# Nanobody recognition of 6-carboxy-5,6,7,8-tetrahydropterin synthase

The edge of a β-strand offers backbone groups that need precisely placed hydrogen-bond partners, while a helix surface calls for side chains that fit its shape. This site on bacterial 6-carboxy-5,6,7,8-tetrahydropterin synthase presents both, with charged residues alongside, and the binder is a 117-residue nanobody.

Target sequence: MFSLQTETSFDAAHFLPDHPGLCRNLHGHRWRVVLEIAGADLQTAGAARGMLCDFAEVKAALKRITEKIDHKLLYEAASLAPETLAALQNEGFTLFELPFRPTAEELARWFYRAMSEAGFAPARVWVYETPENCAAYWE

Starting nanobody: QLQLVESGGGLVQAGGSLRLSCTASGSSKYMGWFRQGPGKEREFVASIYVATGKTYYVDSVKGRFTISRDNAKNTLYLQMNSLKSEDTAVYYCAAITLDDGILQIHWGKGTRVTVSS

The predicted pose of the binder on its target:
């Protein structure tokens, strides 16, 4: 078995709707996303010969996904009133709606699924919301 | 590009009723009404979350105004009953869409409502 690992980071604000503690408040992190790709077989021809995947292609795909949410407010669908959404938009903020509570665990799954849809074979994704706190998703 | 066309504004006596309509050229996530009275900032009136039909109202219109939507026609309605002089404003239709997850807001040109005492 072989594995590759690469990572990138992005900045995003979020909050956890209905949370009883401090995370219910709007706050931000510099998020770190670590991706592992695993497989048994190396490519036998072409520019990627002897590789599981090309690091440049993997990294570029991961960055395209993080760029969608970078410097944005991540919020769960229906967790903010429309007048609040309109007010934030009128102030020039960019909001990104997710169909789930934007926890580190849900983001790890979201990145895993997005990389899979991009044609890669993710083995595991880690999402660090702080340098110390990390959630992981694998299938 | 989402287009919003309002209609139904006019002159009405206090205590009267009007029904505003807004036809959208496409689908949206949220639709709503805002208004701007003379010398005032634009304020929220009512909205509806299209997927569930959940509604929101500013306190000053609760019990008097009803927002509804005809999904087949992409048409938003605001039934305004028991109108007061302070309801005099230009009423704007708004719609919220997502572009690859990113929130976008669209505005109509507005329809004038005048409530005479």
């Amino acid at each position: 078995m072989f594995s590759l690992q690469t990572e990138t980071s992005f900045d995003a604000a979020h909050f956890l709707p209905d949370h009883p503690g401090l995370c219910r408040n709007l706050h931000g992190h510099r998020w770190r996303v670590v991706l592992e790709i695993a497989g048994a077989d190396l490519q036998t021809a072409g520019a990627a010969r002897g590789m599981l995947c090309d690091f440049a292609e993997v990294k570029a795909a991961l960055k395209r996904i993080t760029e969608k949410i970078d410097h944005k407010l991540l919020y769960e669908a229906a967790s903010l009133a429309p007048e609040t959404l309109a007010a934030l938009q009128n102030e020039g903020f960019t909001l990104f709606e997710l169909p789930f509570r934007p926890t580190a665990e849900e983001l790890a799954r979201w990145f895993y699924r997005a990389m899979s849809e991009a044609g890669f074979a993710p083995a595991r994704v880690w999402v660090y919301e702080t340098p110390e706190n990390c959630a992981a998703y694998w299938e | 590009q989402l287009q919003l066309v309002e209609s139904g504004g006019g002159l009405v006596q206090a205590g009267g009723s009007l029904r505003l309509s807004c036809t959208a050229s496409g689908s949206s996530k949220y639709m709503g009404w805002f208004r701007q009275g003379p010398g005032k900032e634009r304020e929220f009136v009512a909205s509806i979350y299209v997927a569930t039909g959940k509604t929101y109202y500013v306190d000053s219109v609760k019990g008097r105004f009803t927002i509804s939507r005809d999904n087949a026609k992409n048409t938003l309605y605001l039934q305004m009953n028991s109108l007061k002089s302070e309801d005099t404003a230009v009423y704007y239709c708004a719609a919220i869409t997502l572009d690859d997850g990113i929130l976008q807001i669209h505005w109509g040109k507005g329809t004038r409502v005048t409530v005479s005492s």

All structures and binding effects described here are computed predictions rather than measurements. Numbering is sequential along each chain and follows no antibody scheme. Each candidate is made from, and compared with, the best design so far, called the parent.

## The strand, the helix and the nearby loop

In the starting model, the binder's third complementarity-determining region (CDR3) runs along a target strand, with Gly101 and Leu103 forming backbone hydrogen bonds to target Glu97 and Leu95, respectively. Binder Lys29 and Asp100 make salt bridges with target Glu97 and Lys68. Binder Tyr30, Phe34, Phe44, Tyr49 and Tyr56 cover the target helix spanning Pro82 to Gln89 and the loop before it.

## Contacts across the three CDRs

The first candidate carries Y49I, L98K and L103V and is predicted to bind worse. In the parent, Tyr49 rests on target Ala78, Leu98 on target Glu97, and Leu103 among target Leu85, Gln89 and Leu95. Valine may underfill that last spot, but the candidate cannot be placed reliably, so the cause remains open.

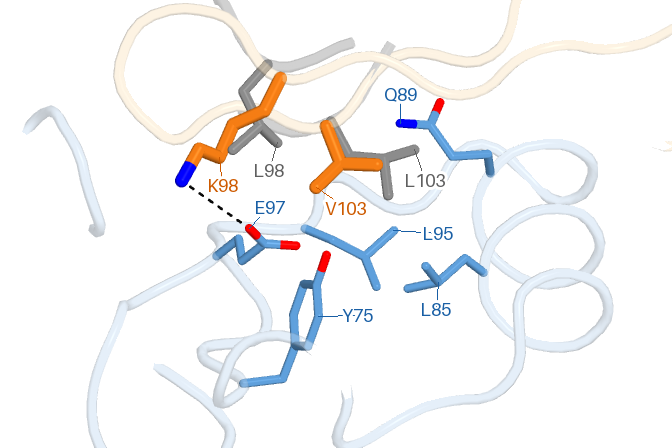
Binder L103V and L98K, with old side chains gray and new ones orange, beside target Leu85, Gln89, Leu95 and Glu97 in blue. These views use one predicted model apiece and draw its polar contacts as dashes; some don't hold up in repeat predictions, and the text doesn't count them.

With Y30G, Y56H and L103Y, predicted affinity is much lower. The parent's Tyr30, in CDR1, hydrogen-bonds to the backbone of target Ala78 and lies against Pro82 and Leu85, while binder Tyr56 covers target Ala81 and Pro82. No dependable binding mode emerges. Removing the ring at 30 and crowding position 103 could both contribute.

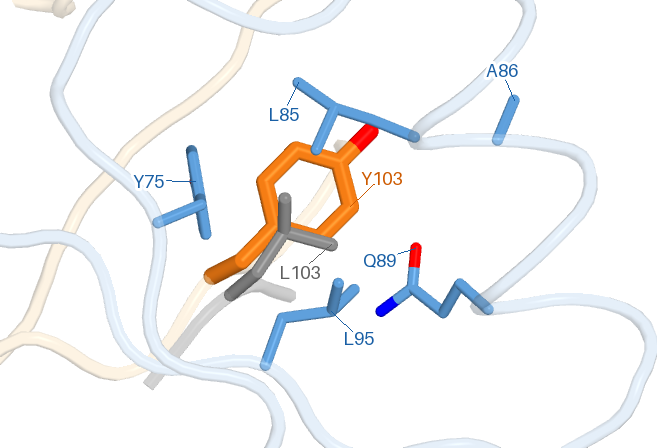
Binder L103Y with target Tyr75, Leu85, Ala86, Gln89 and Leu95.

Y30H, Y49H and Y56L together are predicted to destabilize the complex. All three replace tyrosines facing the target's loop and the start of its helix. Smaller side chains may cover this alanine- and proline-bearing surface less well, although the model is too uncertain to show their contacts.

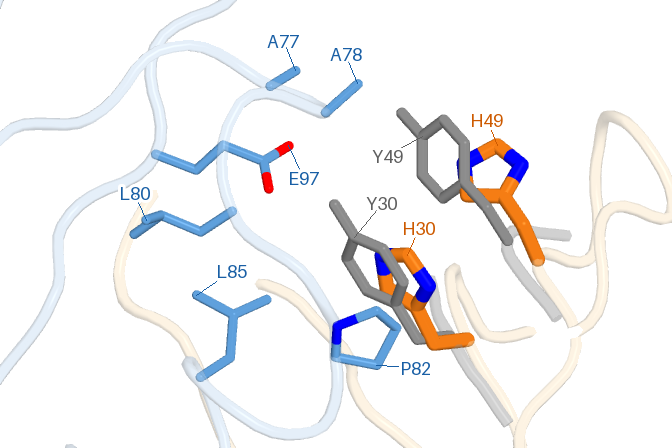
Binder Y30H and Y49H near target Ala78, Leu80, Pro82 and Leu85.

The combination L98N, Q104T and I105T is predicted to be strongly deleterious. In the parent, Leu98 leans on target Glu97 and Ile105 on target Ala86 and Gln89, whereas Gln104 only grazes that glutamine. Making two packing residues polar plausibly sacrifices hydrophobic burial, but the new arrangement is unresolved.

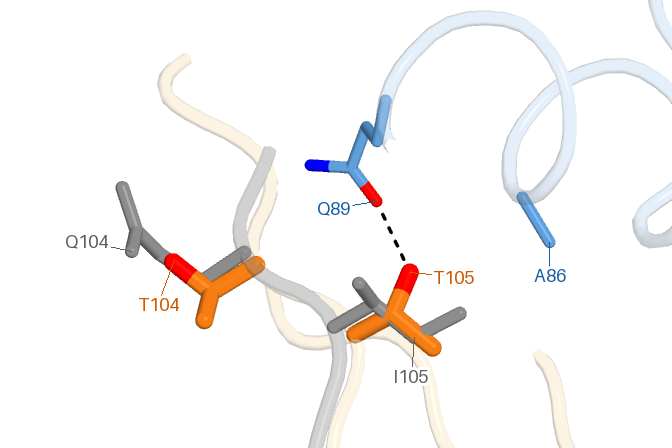
Binder I105T and Q104T opposite target Ala86 and Gln89.

A candidate with K29Y, Y30F and I102V is predicted to bind much worse. It gives up the charge that pairs with target Glu97, removes a hydroxyl near target Ala78, and shortens the side chain lying on target Lys72 and Phe96. Without a trustworthy model of the complex, these effects cannot be separated.

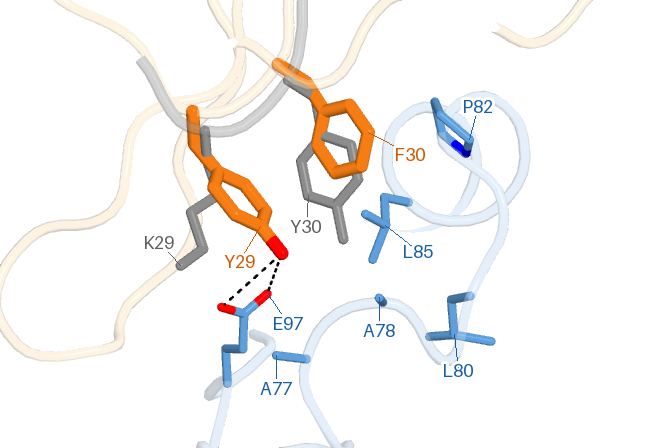
Binder Y30F and K29Y with target Ala78, Pro82, Leu85 and Glu97.

Y56L, D100Y and I102M lower predicted affinity sharply. Tyrosine cannot reproduce the salt bridge from binder Asp100 to target Lys68, and the other mutations reshape side chains that meet target Pro82 and Phe96. The lost charge is one possible cause, though the binder's placement is uncertain.

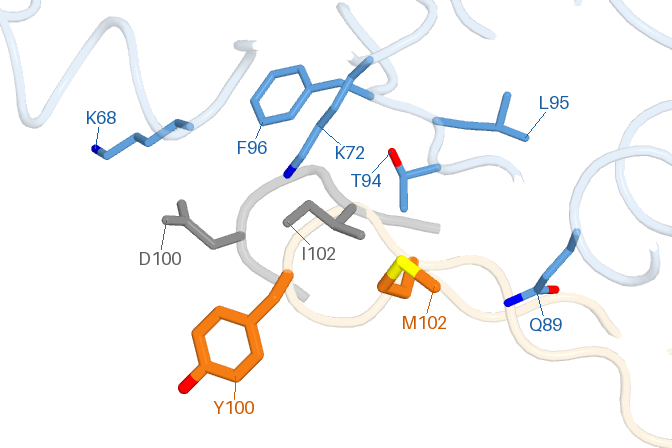
Binder I102M and D100Y beside target Lys68, Lys72, Thr94 and Phe96.

## The strand edge and the start of the helix

G101I alone is predicted to destabilize the complex severely. The parent's Gly101 pairs backbone to backbone with target Glu97, and the candidate has no well-defined docking. A branched side chain probably obstructs that close approach or disfavors a backbone conformation open to glycine.

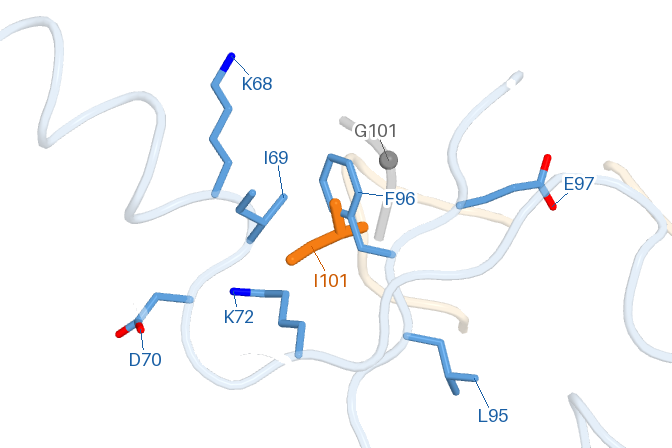
Binder G101I laid onto the parent's pose, with target Lys68, Lys72, Phe96 and Glu97.

For Y30R, D100K and L103H, binding is predicted to be far worse. Lysine puts a positive charge where Asp100 pairs with target Lys68, and more polar residues replace Tyr30 and Leu103, which both touch target Leu85. Repulsion and poorer packing are reasonable guesses, with no reliable structure to check them against.

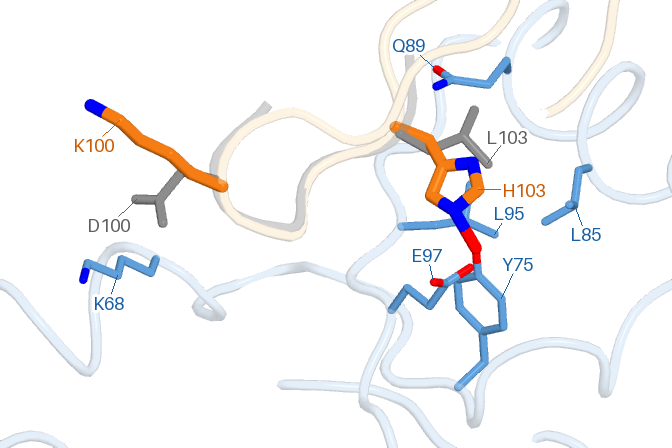
Binder L103H and D100K near target Lys68, Leu85, Gln89 and Leu95.

Y56P is predicted to be about neutral, and the parent stays. Binder Tyr56 covers target Ala81 and Pro82, whereas proline makes no lasting contact. Binder Tyr30 also loses its hydrogen bond to target Ala78 and its packing against Leu85. These contacts seem dispensable here, or are offset by something not evident at the interface.

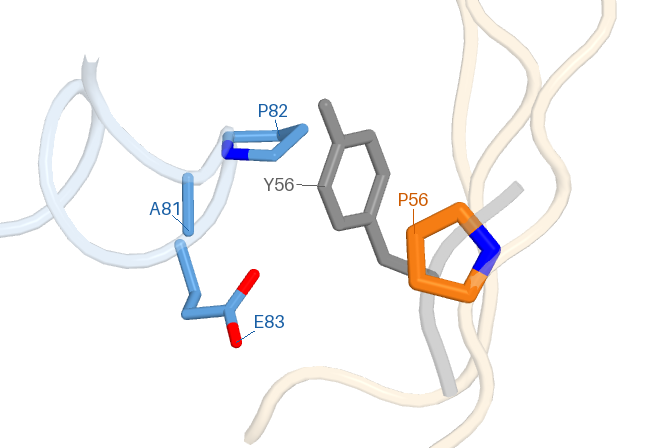
Binder Y56P with target Ala81, Pro82 and Glu83.

## CDR3 along the target strand

G101I, I102V and L103I are together predicted to be highly deleterious. This stretch of the parent holds the backbone bonds to target Glu97 and Leu95, and the altered loop finds no convincing position. G101I has a large effect alone, so the result says little about its neighbors.

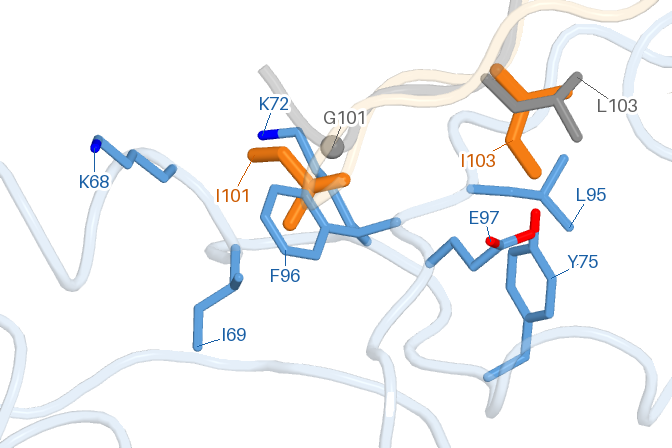
Binder L103I and G101I superimposed on the parent's pose, beside target Lys72, Leu95, Phe96 and Glu97.

With L98R, G101Y and Q104T, predicted affinity falls steeply. Binder Leu98 and Gly101 both meet target Glu97 in the parent. Arginine could in principle pair with that glutamate, but no credible complex shows it, and a ring in place of glycine may prevent the backbones from meeting.

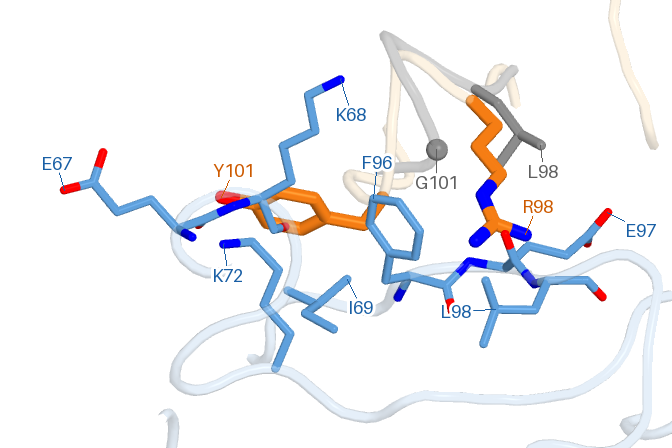
Binder G101Y and L98R laid onto the parent's pose, near target Lys68, Lys72, Phe96 and Glu97.

The single mutant G101V is predicted to bind far worse. Its geometry is too uncertain to confirm the parent's backbone bond to target Glu97. Valine fares like the larger isoleucine, suggesting very little tolerance for bulk or branching here.

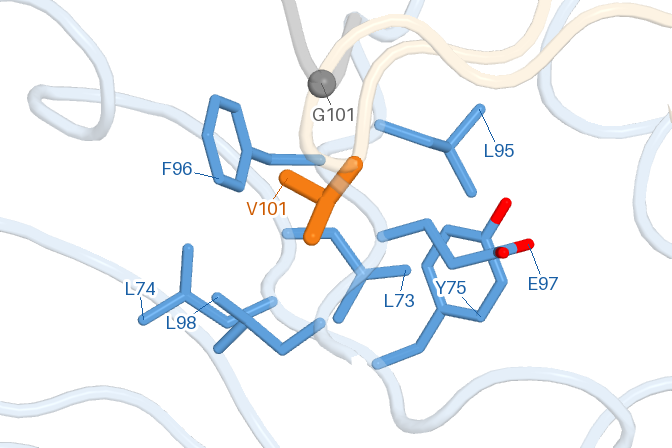
Binder G101V overlaid on the parent's pose, with target Tyr75, Leu95, Phe96 and Glu97.

Combining G101I, I102F and L103Y is predicted to destabilize the complex greatly. Aromatic rings replace the aliphatic side chains that meet target Phe96 and Leu95, and the resulting contacts cannot be assigned. The glycine substitution could account for the outcome by itself.

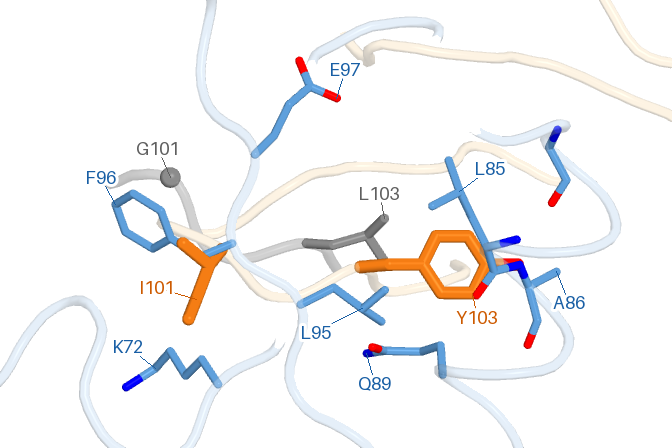
Binder L103Y and G101I set onto the parent's pose, among target Leu85, Gln89, Leu95 and Glu97.

I102V alone is predicted to bind better, and this candidate becomes the parent. Valine sits against target Lys72 and Phe96 just as isoleucine does, so the contacts do not explain the gain. It may fit more easily while keeping the β-branching that suits a strand. Its earlier appearances show how companion mutations can mask a useful one.

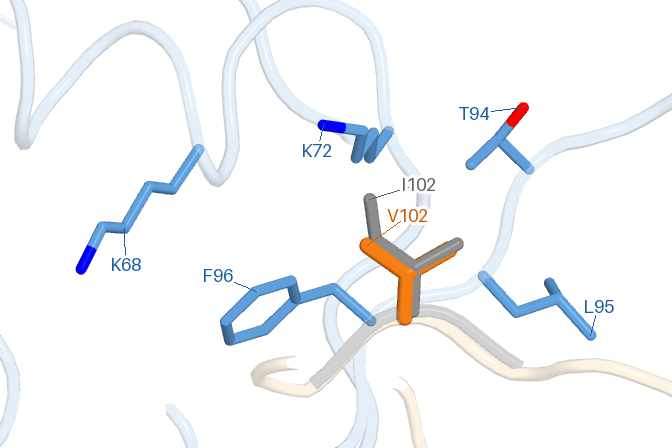
Binder I102V with target Lys72, Thr94, Leu95 and Phe96.

## CDR1 and the neighboring CDR3 residues

Adding S28A, Y30F and Q104K to the new parent lowers predicted affinity. Binder Phe30 keeps target Pro82 but loses the tyrosine's contacts with Ala78 and Leu85, and binder Asp100 no longer packs against target Lys68. Before and after mutation, binder position 28 has no persistent target contact and position 104 only brushes target Gln89.

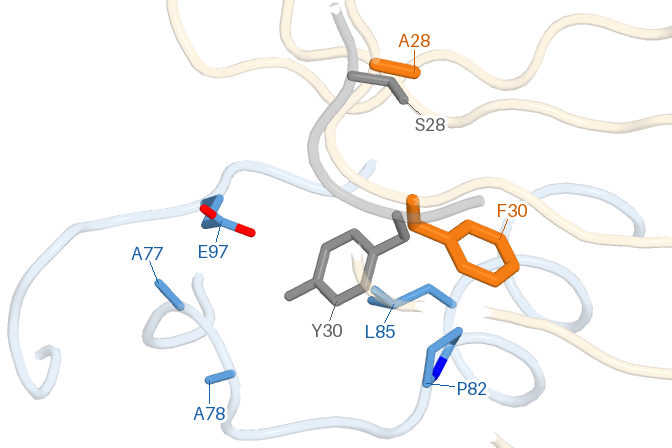
Binder Y30F and S28A with target Ala78, Pro82, Leu85 and Glu97.

D100F, G101M and Q104H are predicted to be severely deleterious. They remove the charge partner of target Lys68 and the glycine that bonds to target Glu97, leaving no clear binding mode. Methionine is unbranched, hinting that bulk alone may matter at 101, but its effect is not isolated.

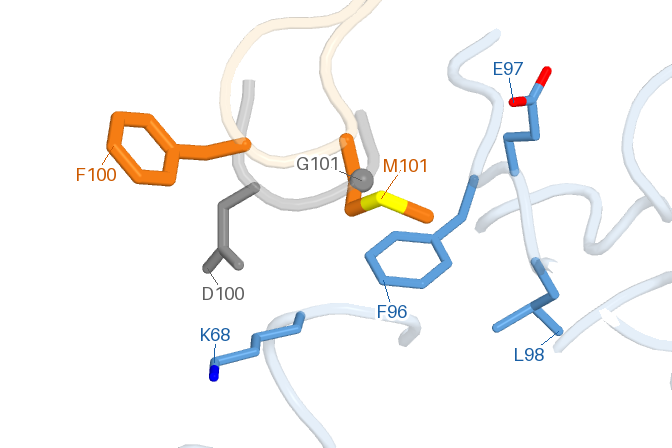
Binder G101M and D100F beside target Lys68, Phe96 and Glu97.

On its own, Y30F is predicted to destabilize the complex. Phenylalanine again retains target Pro82 while losing the hydrogen bond to Ala78 and the contact with Leu85. The hydroxyl may help seat the ring in this parent, although Y56P loses the same contacts at no clear cost, so that explanation is incomplete.

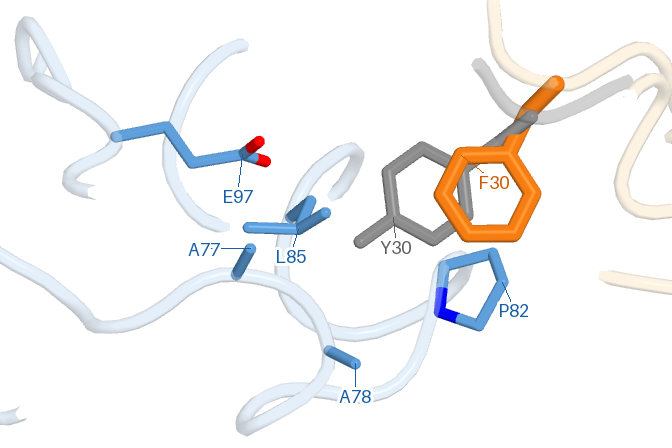
Binder Y30F near target Ala77, Ala78, Pro82 and Leu85.

With Y30F, I96G and Q104K, predicted affinity is much higher, and all three mutations are kept. Binder Gly96 gives up the isoleucine's contact with target Leu85, while Phe30 now reaches both Pro82 and Leu85 on the target. Binder Tyr49 gains a hydrogen bond to the backbone of target Leu80 and packing against Pro82, and binder Val102 adds target Thr94. Binder Leu103 stops packing against target Gln89, which Lys104 only skims.

Removing bulk at 96 may let Phe30 and its neighbors settle against the helix, which would explain why Y30F fares differently when Ile96 is present. I96G is never tested alone, however, so the gain belongs to the combination.

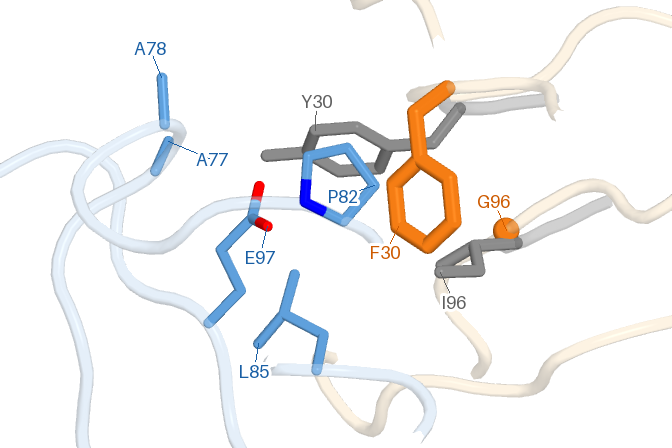
Binder Y30F and I96G with target Ala78, Pro82, Leu85 and Glu97.

## The whole interface

The best design carries Y30F, I96G, I102V and Q104K. It is predicted to bind far better than the starting nanobody, and its interface is modelled with confidence.

Final nanobody: QLQLVESGGGLVQAGGSLRLSCTASGSSKFMGWFRQGPGKEREFVASIYVATGKTYYVDSVKGRFTISRDNAKNTLYLQMNSLKSEDTAVYYCAAGTLDDGVLKIHWGKGTRVTVSS

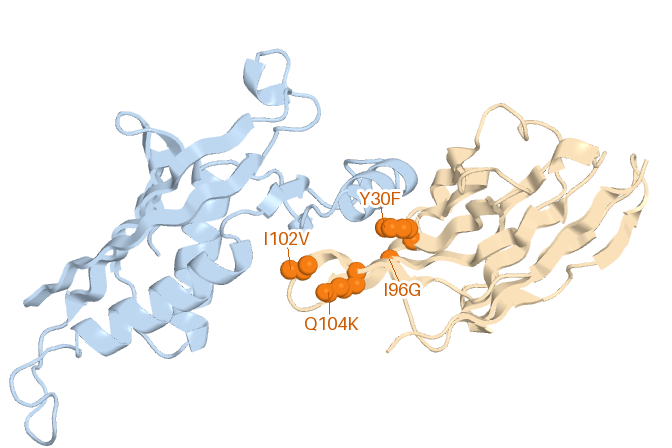
The final complex, with the target pale blue, the binder pale orange and side chains that differ from the start as orange spheres.

The predictions favor a CDR3 that pairs its backbone with target Leu95 and Glu97. The clearest preferences are glycine at binder position 101 and valine over isoleucine at 102. Hydrophobic Leu98, Leu103 and Ile105 accompany this pairing, and binder Lys29 and Asp100 complement target Glu97 and Lys68, though these five positions are only varied in combinations.

Against the target helix and loop, the favored design places aromatic rings at binder positions 30, 34, 44 and 49, while position 56 appears more forgiving. Tyrosine is preferred at 30 when Ile96 is present, and phenylalanine is favored only together with Gly96 and Lys104. The predictions argue against bulky or branched residues at 101 and, less directly, against removing the salt bridges or making the hydrophobic contacts polar.